# Shaping a minibinder for an anti-sigma factor antagonist

The target is an anti-sigma factor antagonist from Actinoplanes.

Target sequence: MRITTRHDDDATRLVLAGDLDMATTAVLDDSVTAVLTTTRPRRLVIDAEGLAFCDSSGIHALMRARDRAQRQGTSFVVANPVGIARRTLEITGLLDVLTTATPPAES

Starting binder: PPPRHIARARLPDGREATLIIYGEPPDDDRWHEGDIEVLLDGEPLPLPYEYKRVAPNVYEVRPR

This is the structural model for those sequences.
């Protein structure tokens, strides 16, 4: 699992590459922590185009990231899920929840 | 009802696939039959499979 971080004016995009499973969820958790504590963007986008595999541990890590962003008032969305990773989000019933942007806190 | 558990599957020929367990995954290292689906490259494989845990959240699968 590799994560590339890209910053725009009020958004941070975490570009995922590889597998999100029990062995790699800490990589995502640590990146989300860094974004939420240091950058504190209005929007956090998880770009899943390069996400090749996602199991139940990975899905839980995405849901944790969503919950943490929401508690801080940061908008959260997973973008571009494809292939088997998209399929597993569909099968678990979480595709719509994760791919619908949460509202940001108003200022 | 939505599937309960997504895991990695290993096929007998060494290819990796996705295992879907419809229900609670067993807490042992024995062979099980059950309500499962094995996906290779996103497509269901047509044979019925048995499955056995070989590592945390990793299962070996074999045709029944």
């Amino acid at each position: 699992m590799r994560i590339t971080t890209r910053h725009d004016d009020d958004a941070t995009r975490l570009v995922l590459a590889g597998d999100l499973d029990m062995a790699t969820t800490a990589v995502l958790d640590d990146s989300v922590t860094a974004v939420l504590t240091t950058t504190r963007p209005r929007r956090l986008v998880i770009d899943a185009e390069g996400l090749a595999f996602c199991d139940s541990s990975g899905i839980h890590a995405l849901m944790r990231a969503r919950d943490r962003a929401q508690r801080q008032g940061t908008s959260f969305v997973v973008a571009n899920p494809v292939g088997i990773a998209r399929r597993t989000l569909e099968i678990t019933g979480l595709l719509d929840v994760l791919t619908t942007a949460t509202p940001p806190a108003e200022s | 009802p939505p599937p309960r558990h997504i895991a990695r599957a290993r096929l007998p020929d060494g290819r990796e696939a996705t295992l879907i367990i419809y229900g609670e995954p067993p807490d042992d290292d024995r062979w099980h039959e059950g309500d499962i689906e094995v996906l290779l490259d996103g497509e269901p494989l047509p044979l019925p499979y048995e499955y056995k845990r070989v590592a945390p959240n990793v299962y070996e699968v074999r045709p029944r």

Every structure here is a prediction, and every effect on binding is computed from those structures rather than measured.

## 1. Thr18Ile

The binder's Thr18, on its second strand, rests against the target's Phe53 and Ile84. What happens when it becomes isoleucine?

The variant ranks worse than the starting design, which remains the template, the design each step builds on. No reliable binding arrangement emerges. Isoleucine looks a natural partner for these nonpolar neighbors, so its extra bulk or the missing hydroxyl may be the difficulty.

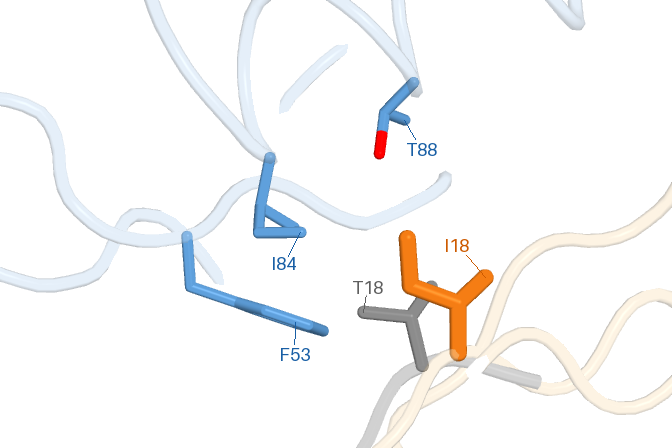
Thr18Ile near the target's Phe53, Ile84 and Thr88, with the old side chain gray, the new one orange and target residues blue. In every panel, a dashed line is a polar contact in that particular model; a bond that most other predictions lack is treated as absent in the text.

## 2. Thr18Arg

How does a long, positively charged arginine fare in threonine's place beside the target's Phe53 and Ile84?

Predicted binding is greatly reduced, and the binder's placement is uncertain. Arginine probably brings both too much length and a charge that these neighbors cannot satisfy.

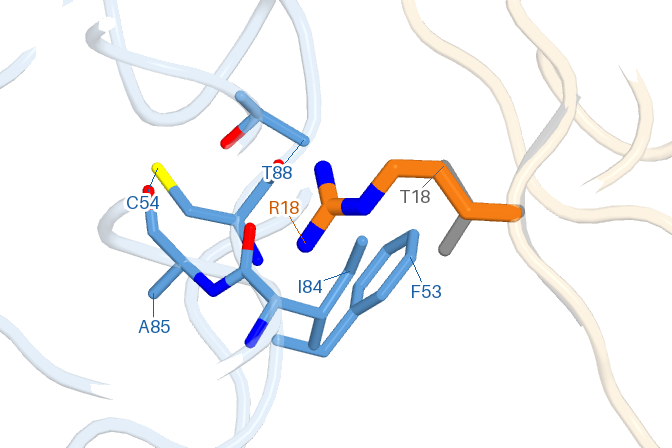
Thr18Arg laid onto the earlier design's pose, with the target's Phe53, Cys54, Ile84, Ala85 and Thr88.

## 3. Thr18Asp

Aspartate is close to threonine in size, but negative. What does it do against the same Phe53 and Ile84?

It too ranks far worse, with no dependable model of the complex. Size alone therefore seems an incomplete explanation. Together, the substitutions suggest that this spot prefers a compact, uncharged side chain, and Thr18 stays.

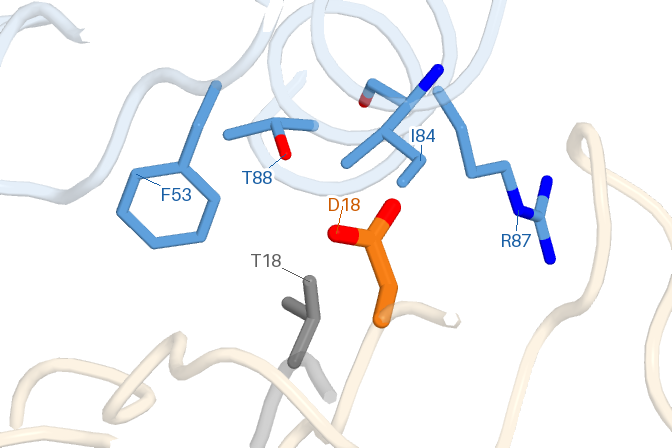
Thr18Asp with the target's Phe53, Ile84, Arg87 and Thr88.

## 4. Ala7Ser

On the binder's first strand, Ala7 only grazes the target's Phe53 and Asp55. What does adding a hydroxyl do?

The substitution is computed to be unfavorable. Serine makes the same faint contacts, while the binder's Pro3 settles against the target's Thr92. These contacts do not explain the decline.

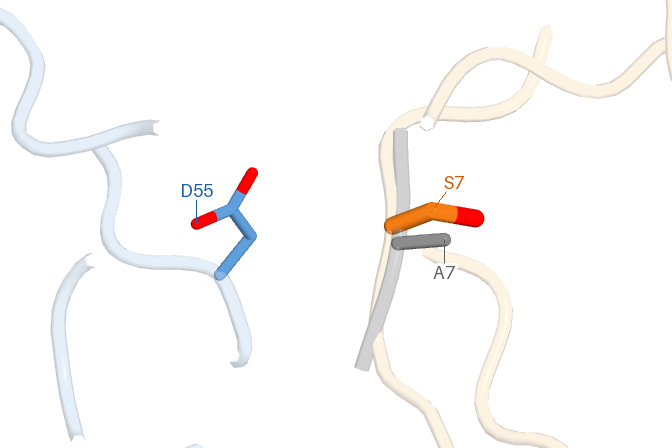
Ala7Ser beside the target's Asp55.

## 5. Pro56Asn

Pro56, in a binder loop, brushes the target's Met22. What follows from swapping it for asparagine?

This variant underperforms in silico, even though Asn56 lies more fully against Met22. Proline restricts the backbone, so the loop may lose useful rigidity. A closer contact does not by itself make a better design.

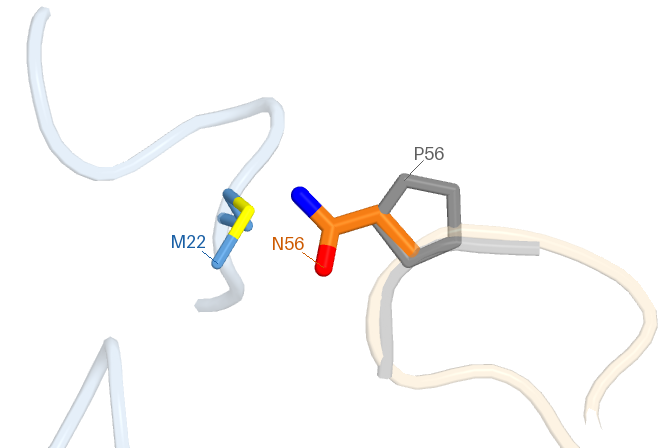
Pro56Asn beside the target's Met22.

## 6. His5Val

His5, on the binder's first strand, makes only slight contact with the target's Ser56. How does valine, a common strand residue, compare?

It is predicted to diminish binding. Val5 meets Ser56 just as lightly, but the binder's Ile6 loses its contact with the target's Thr92, which the binder's Pro3 now touches. The strand may have shifted to a less suitable position.

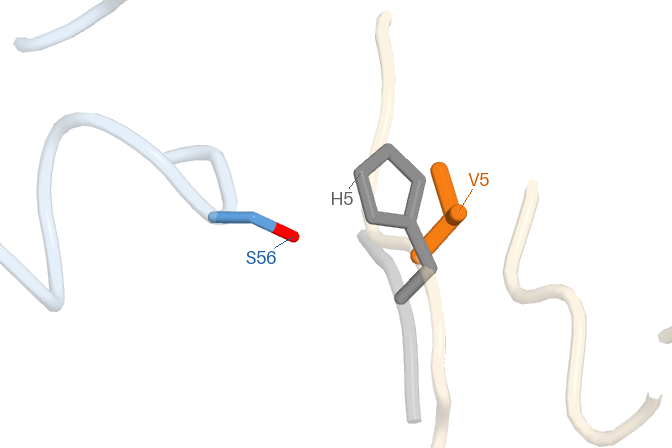
His5Val beside the target's Ser56.

## 7. Leu39Ser

From the binder's third strand, Leu39 leans on the target's Ile84. What if it shrinks to a polar serine?

The design ranks worse. Ser39 has no lasting contact with the target, and the binder's Thr18 comes away from Phe53 and Ile84. Elsewhere, the binder's Glu37 forms a salt bridge with the target's Arg87, while its Pro3 reaches Thr92 and its Ile6 reaches Ile91. These gains apparently cannot repay the lost packing around Ile84.

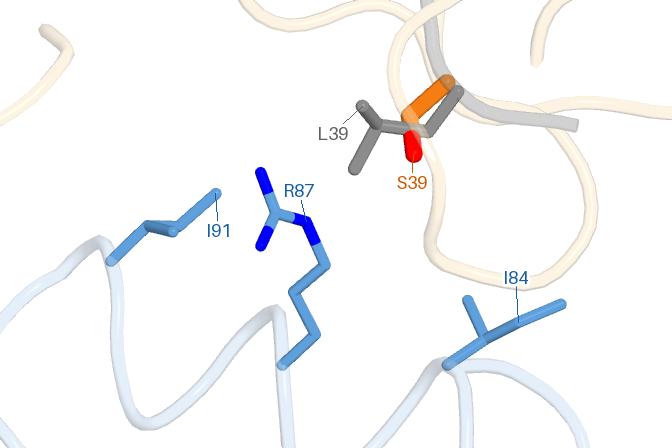
Leu39Ser with the target's Ile84, Arg87 and Ile91.

## 8. Leu39Lys

Lysine offers a long hydrocarbon stem with a charged tip. How does it serve where leucine meets the target's Ile84?

Predicted binding is sharply reduced, and no convincing complex is found. A positive charge is plausibly unwelcome next to the target's nonpolar Ile84 and its similarly charged Arg87.

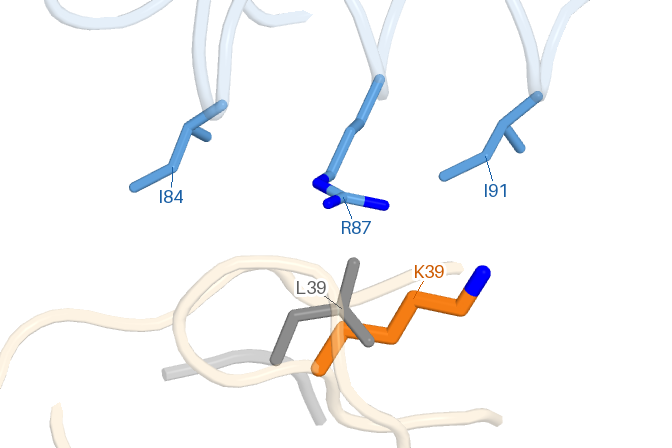
Leu39Lys with the target's Ile84, Arg87 and Ile91.

## 9. Pro2Met

Pro2 sits in the binder's opening loop, without any consistent target contact. What does a flexible, nonpolar methionine do here?

Predicted binding is essentially unchanged, so the template keeps proline. Met2 finds no steady partner either, which probably explains why the swap matters so little.

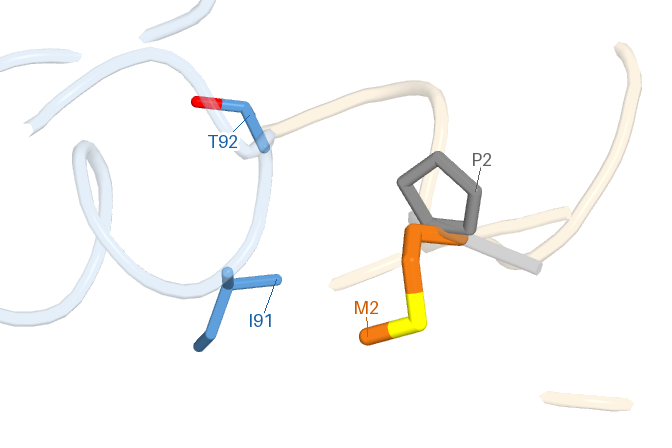
Pro2Met with the target's Ile91 and Thr92.

## 10. Ala7Val

Back at the binder's Ala7, which just skims the target's Phe53 and Asp55, what is the effect of a branched valine?

It is computed to be strongly unfavorable, and the binder has no well-defined placement. Serine is a little larger than alanine and ranks worse, while valine is larger still and ranks far worse. Space may be tight here, perhaps within the binder's own fold.

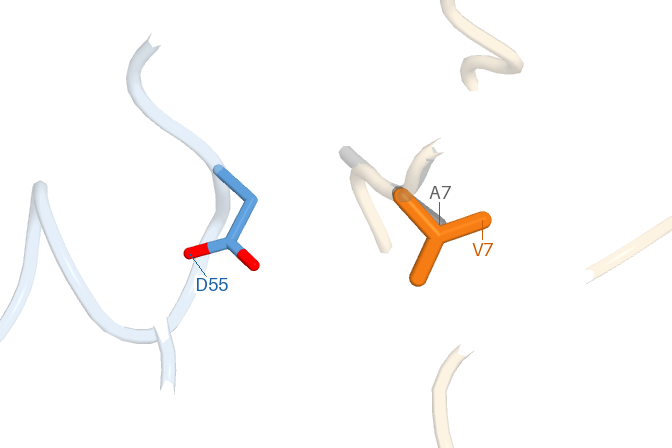
Ala7Val beside the target's Asp55.

## 11. Ile6Glu

The binder's Ile6 nestles against the target's Asp55, Thr88 and Thr92, and hydrogen-bonds through its backbone to the target's Ser56, including a main-chain pairing. What happens with glutamate?

The variant ranks far worse and yields no trustworthy arrangement. Glutamate would put a negative charge near Asp55, in a place filled by hydrocarbon. Although it has the same backbone atoms, a poorly fitting side chain could keep them from pairing with Ser56.

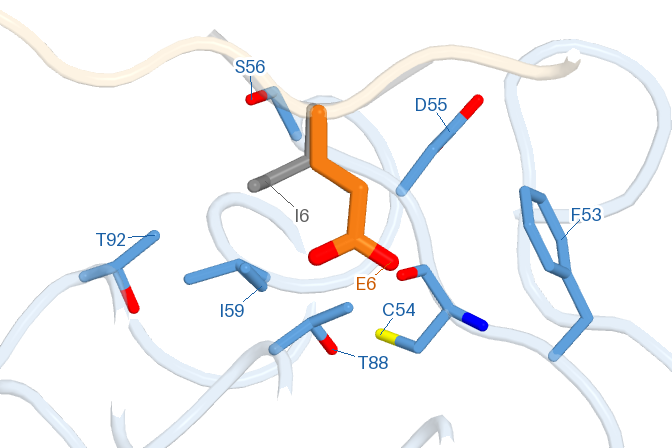
Ile6Glu laid onto the earlier design's pose, with the target's Phe53, Cys54, Asp55, Ser56, Ile59, Thr88 and Thr92.

## 12. Pro3Lys

In the template, Pro3 of the binder's opening loop has no persistent contact with the target. What comes of making it lysine?

This substitution is predicted to boost binding, and the variant becomes the new template. Lys3 has no stable target contact either, so direct interactions do not account for the gain. Removing proline might let the start of the first strand settle more comfortably.

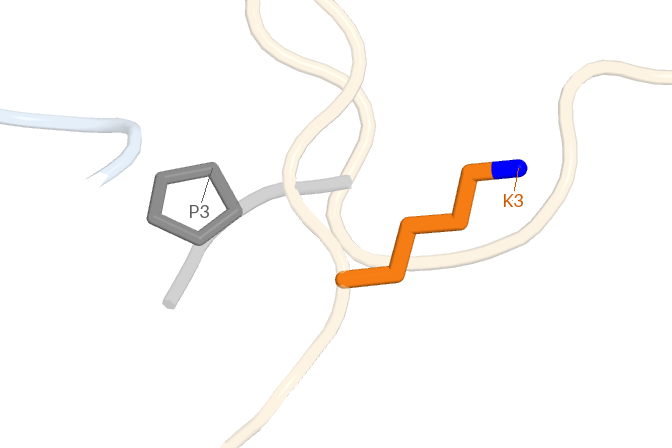
Pro3Lys, with the old binder laid onto the new pose and no target residue close enough to be drawn.

## 13. Leu39Ile

With Lys3 in place, return to the binder's Leu39 and its contact with the target's Ile84. How does its isomer, isoleucine, compare?

It underperforms the template in silico. Ile39 keeps the Ile84 contact and also presses on the target's Arg87, so lost contact is not the explanation. Isoleucine branches closer to the backbone, and this position appears to need leucine's shape as well as its nonpolar character.

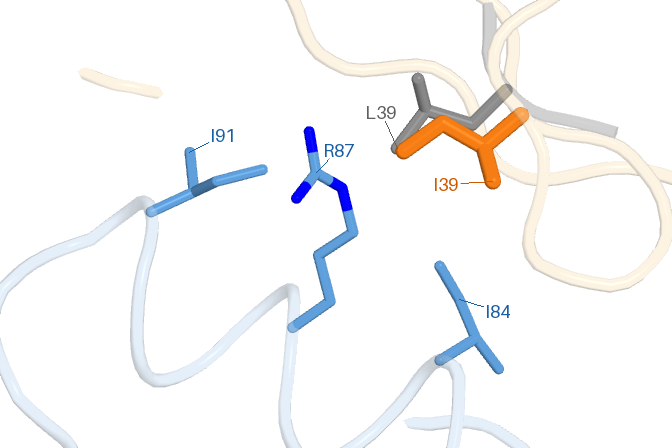
Leu39Ile with the target's Ile84, Arg87 and Ile91.

## 14. Ile20Arg

Ile20, on the binder's second strand, lies against Ile91 in a target helix. What does arginine make of that position?

Predicted binding is much reduced. Arg20 still touches Ile91 and hydrogen-bonds to its backbone, and the binder's Ile6 now meets Ile91 too. However, the binder's Thr18 loses the target's Phe53 and Ile84, as it does with Leu39Ser. The new hydrogen bond seems a poor trade for that packing.

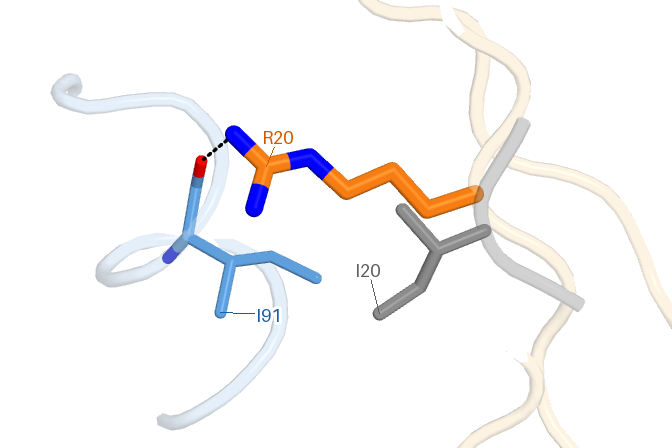
Ile20Arg beside the target's Ile91.

## 15. His5Lys

The binder's His5 has only its glancing contact with the target's Ser56. What does lysine do there?

The design ranks far worse, although Lys5 keeps much the same light contact. The contacts offer no explanation. Since valine also underperforms, histidine may help position the strand that carries Ile6.

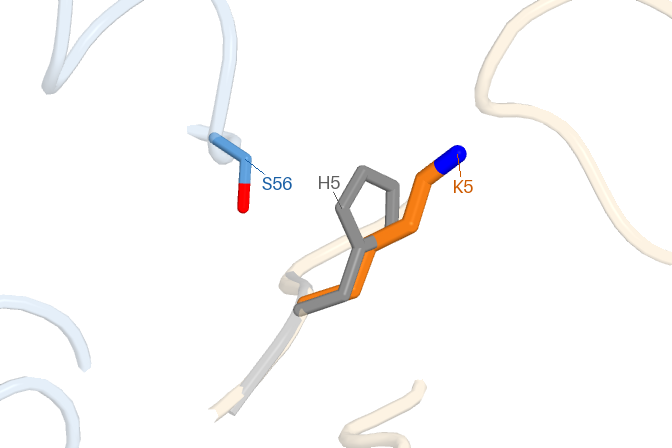
His5Lys beside the target's Ser56.

## 16. Gly42Ala

Gly42, in a binder loop, scarcely reaches the target's Ile84. What difference does a methyl group make?

Predicted binding is improved, and alanine joins the template. Ala42 sits against Ile84, alongside the binder's Thr18 and Leu39. The methyl likely extends this nonpolar cluster without crowding it, and may also steady the loop.

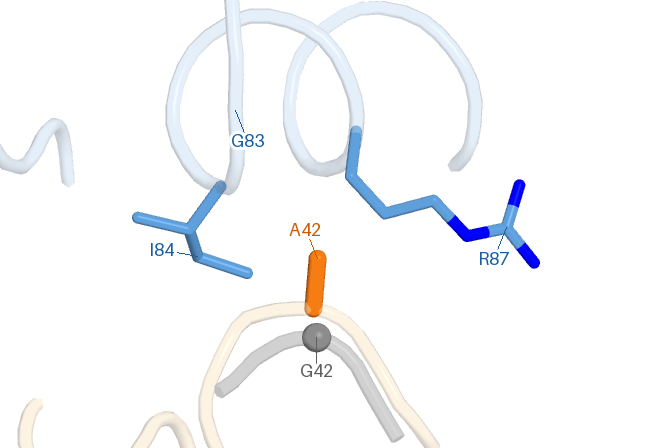
Gly42Ala with the target's Gly83, Ile84 and Arg87.

## The resulting design

The best design carries Pro3Lys and Gly42Ala. It ranks far better than the start, and its interface is predicted with confidence.

Final binder: PPKRHIARARLPDGREATLIIYGEPPDDDRWHEGDIEVLLDAEPLPLPYEYKRVAPNVYEVRPR

The original contacts persist. Besides the new packing from Ala42, the binder's Arg4 rests on the target's Ile91 and hydrogen-bonds to its backbone, and the binder's Pro56 lies against the target's Met22.

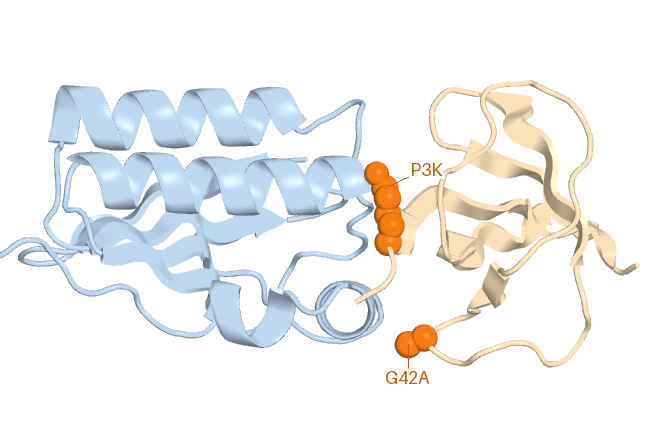
The whole final complex, with the target pale blue, the binder pale orange and side chains that differ from the start as orange spheres.

## What this target wants from a binder

The predictions favor closely fitted, uncharged side chains around the target's Phe53, Ile84 and Ile91. On the binder, that means compact Thr18, leucine at 39, alanine at 42 and nonpolar Ile20. They also favor Ile6 against the target's Asp55, Thr88 and Thr92, with its backbone bonded to Ser56.

Polar contacts complete the modelled interface. The binder's Arg8 forms salt bridges with the target's Asp19 and Asp21 while lying on Phe53, its Asn57 hydrogen-bonds to Asp55, and its Arg4 to the backbone of Ile91. None of these binder residues is varied here, so their individual worth is untested.

At the margins, the predictions favor keeping the binder's His5, small Ala7 and rigid Pro56, and prefer lysine to proline at position 3. They argue against charges at binder positions 6, 18, 20 and 39, extra bulk at 7 and 18, and new contacts gained at the expense of the packing on the target's Phe53 and Ile84.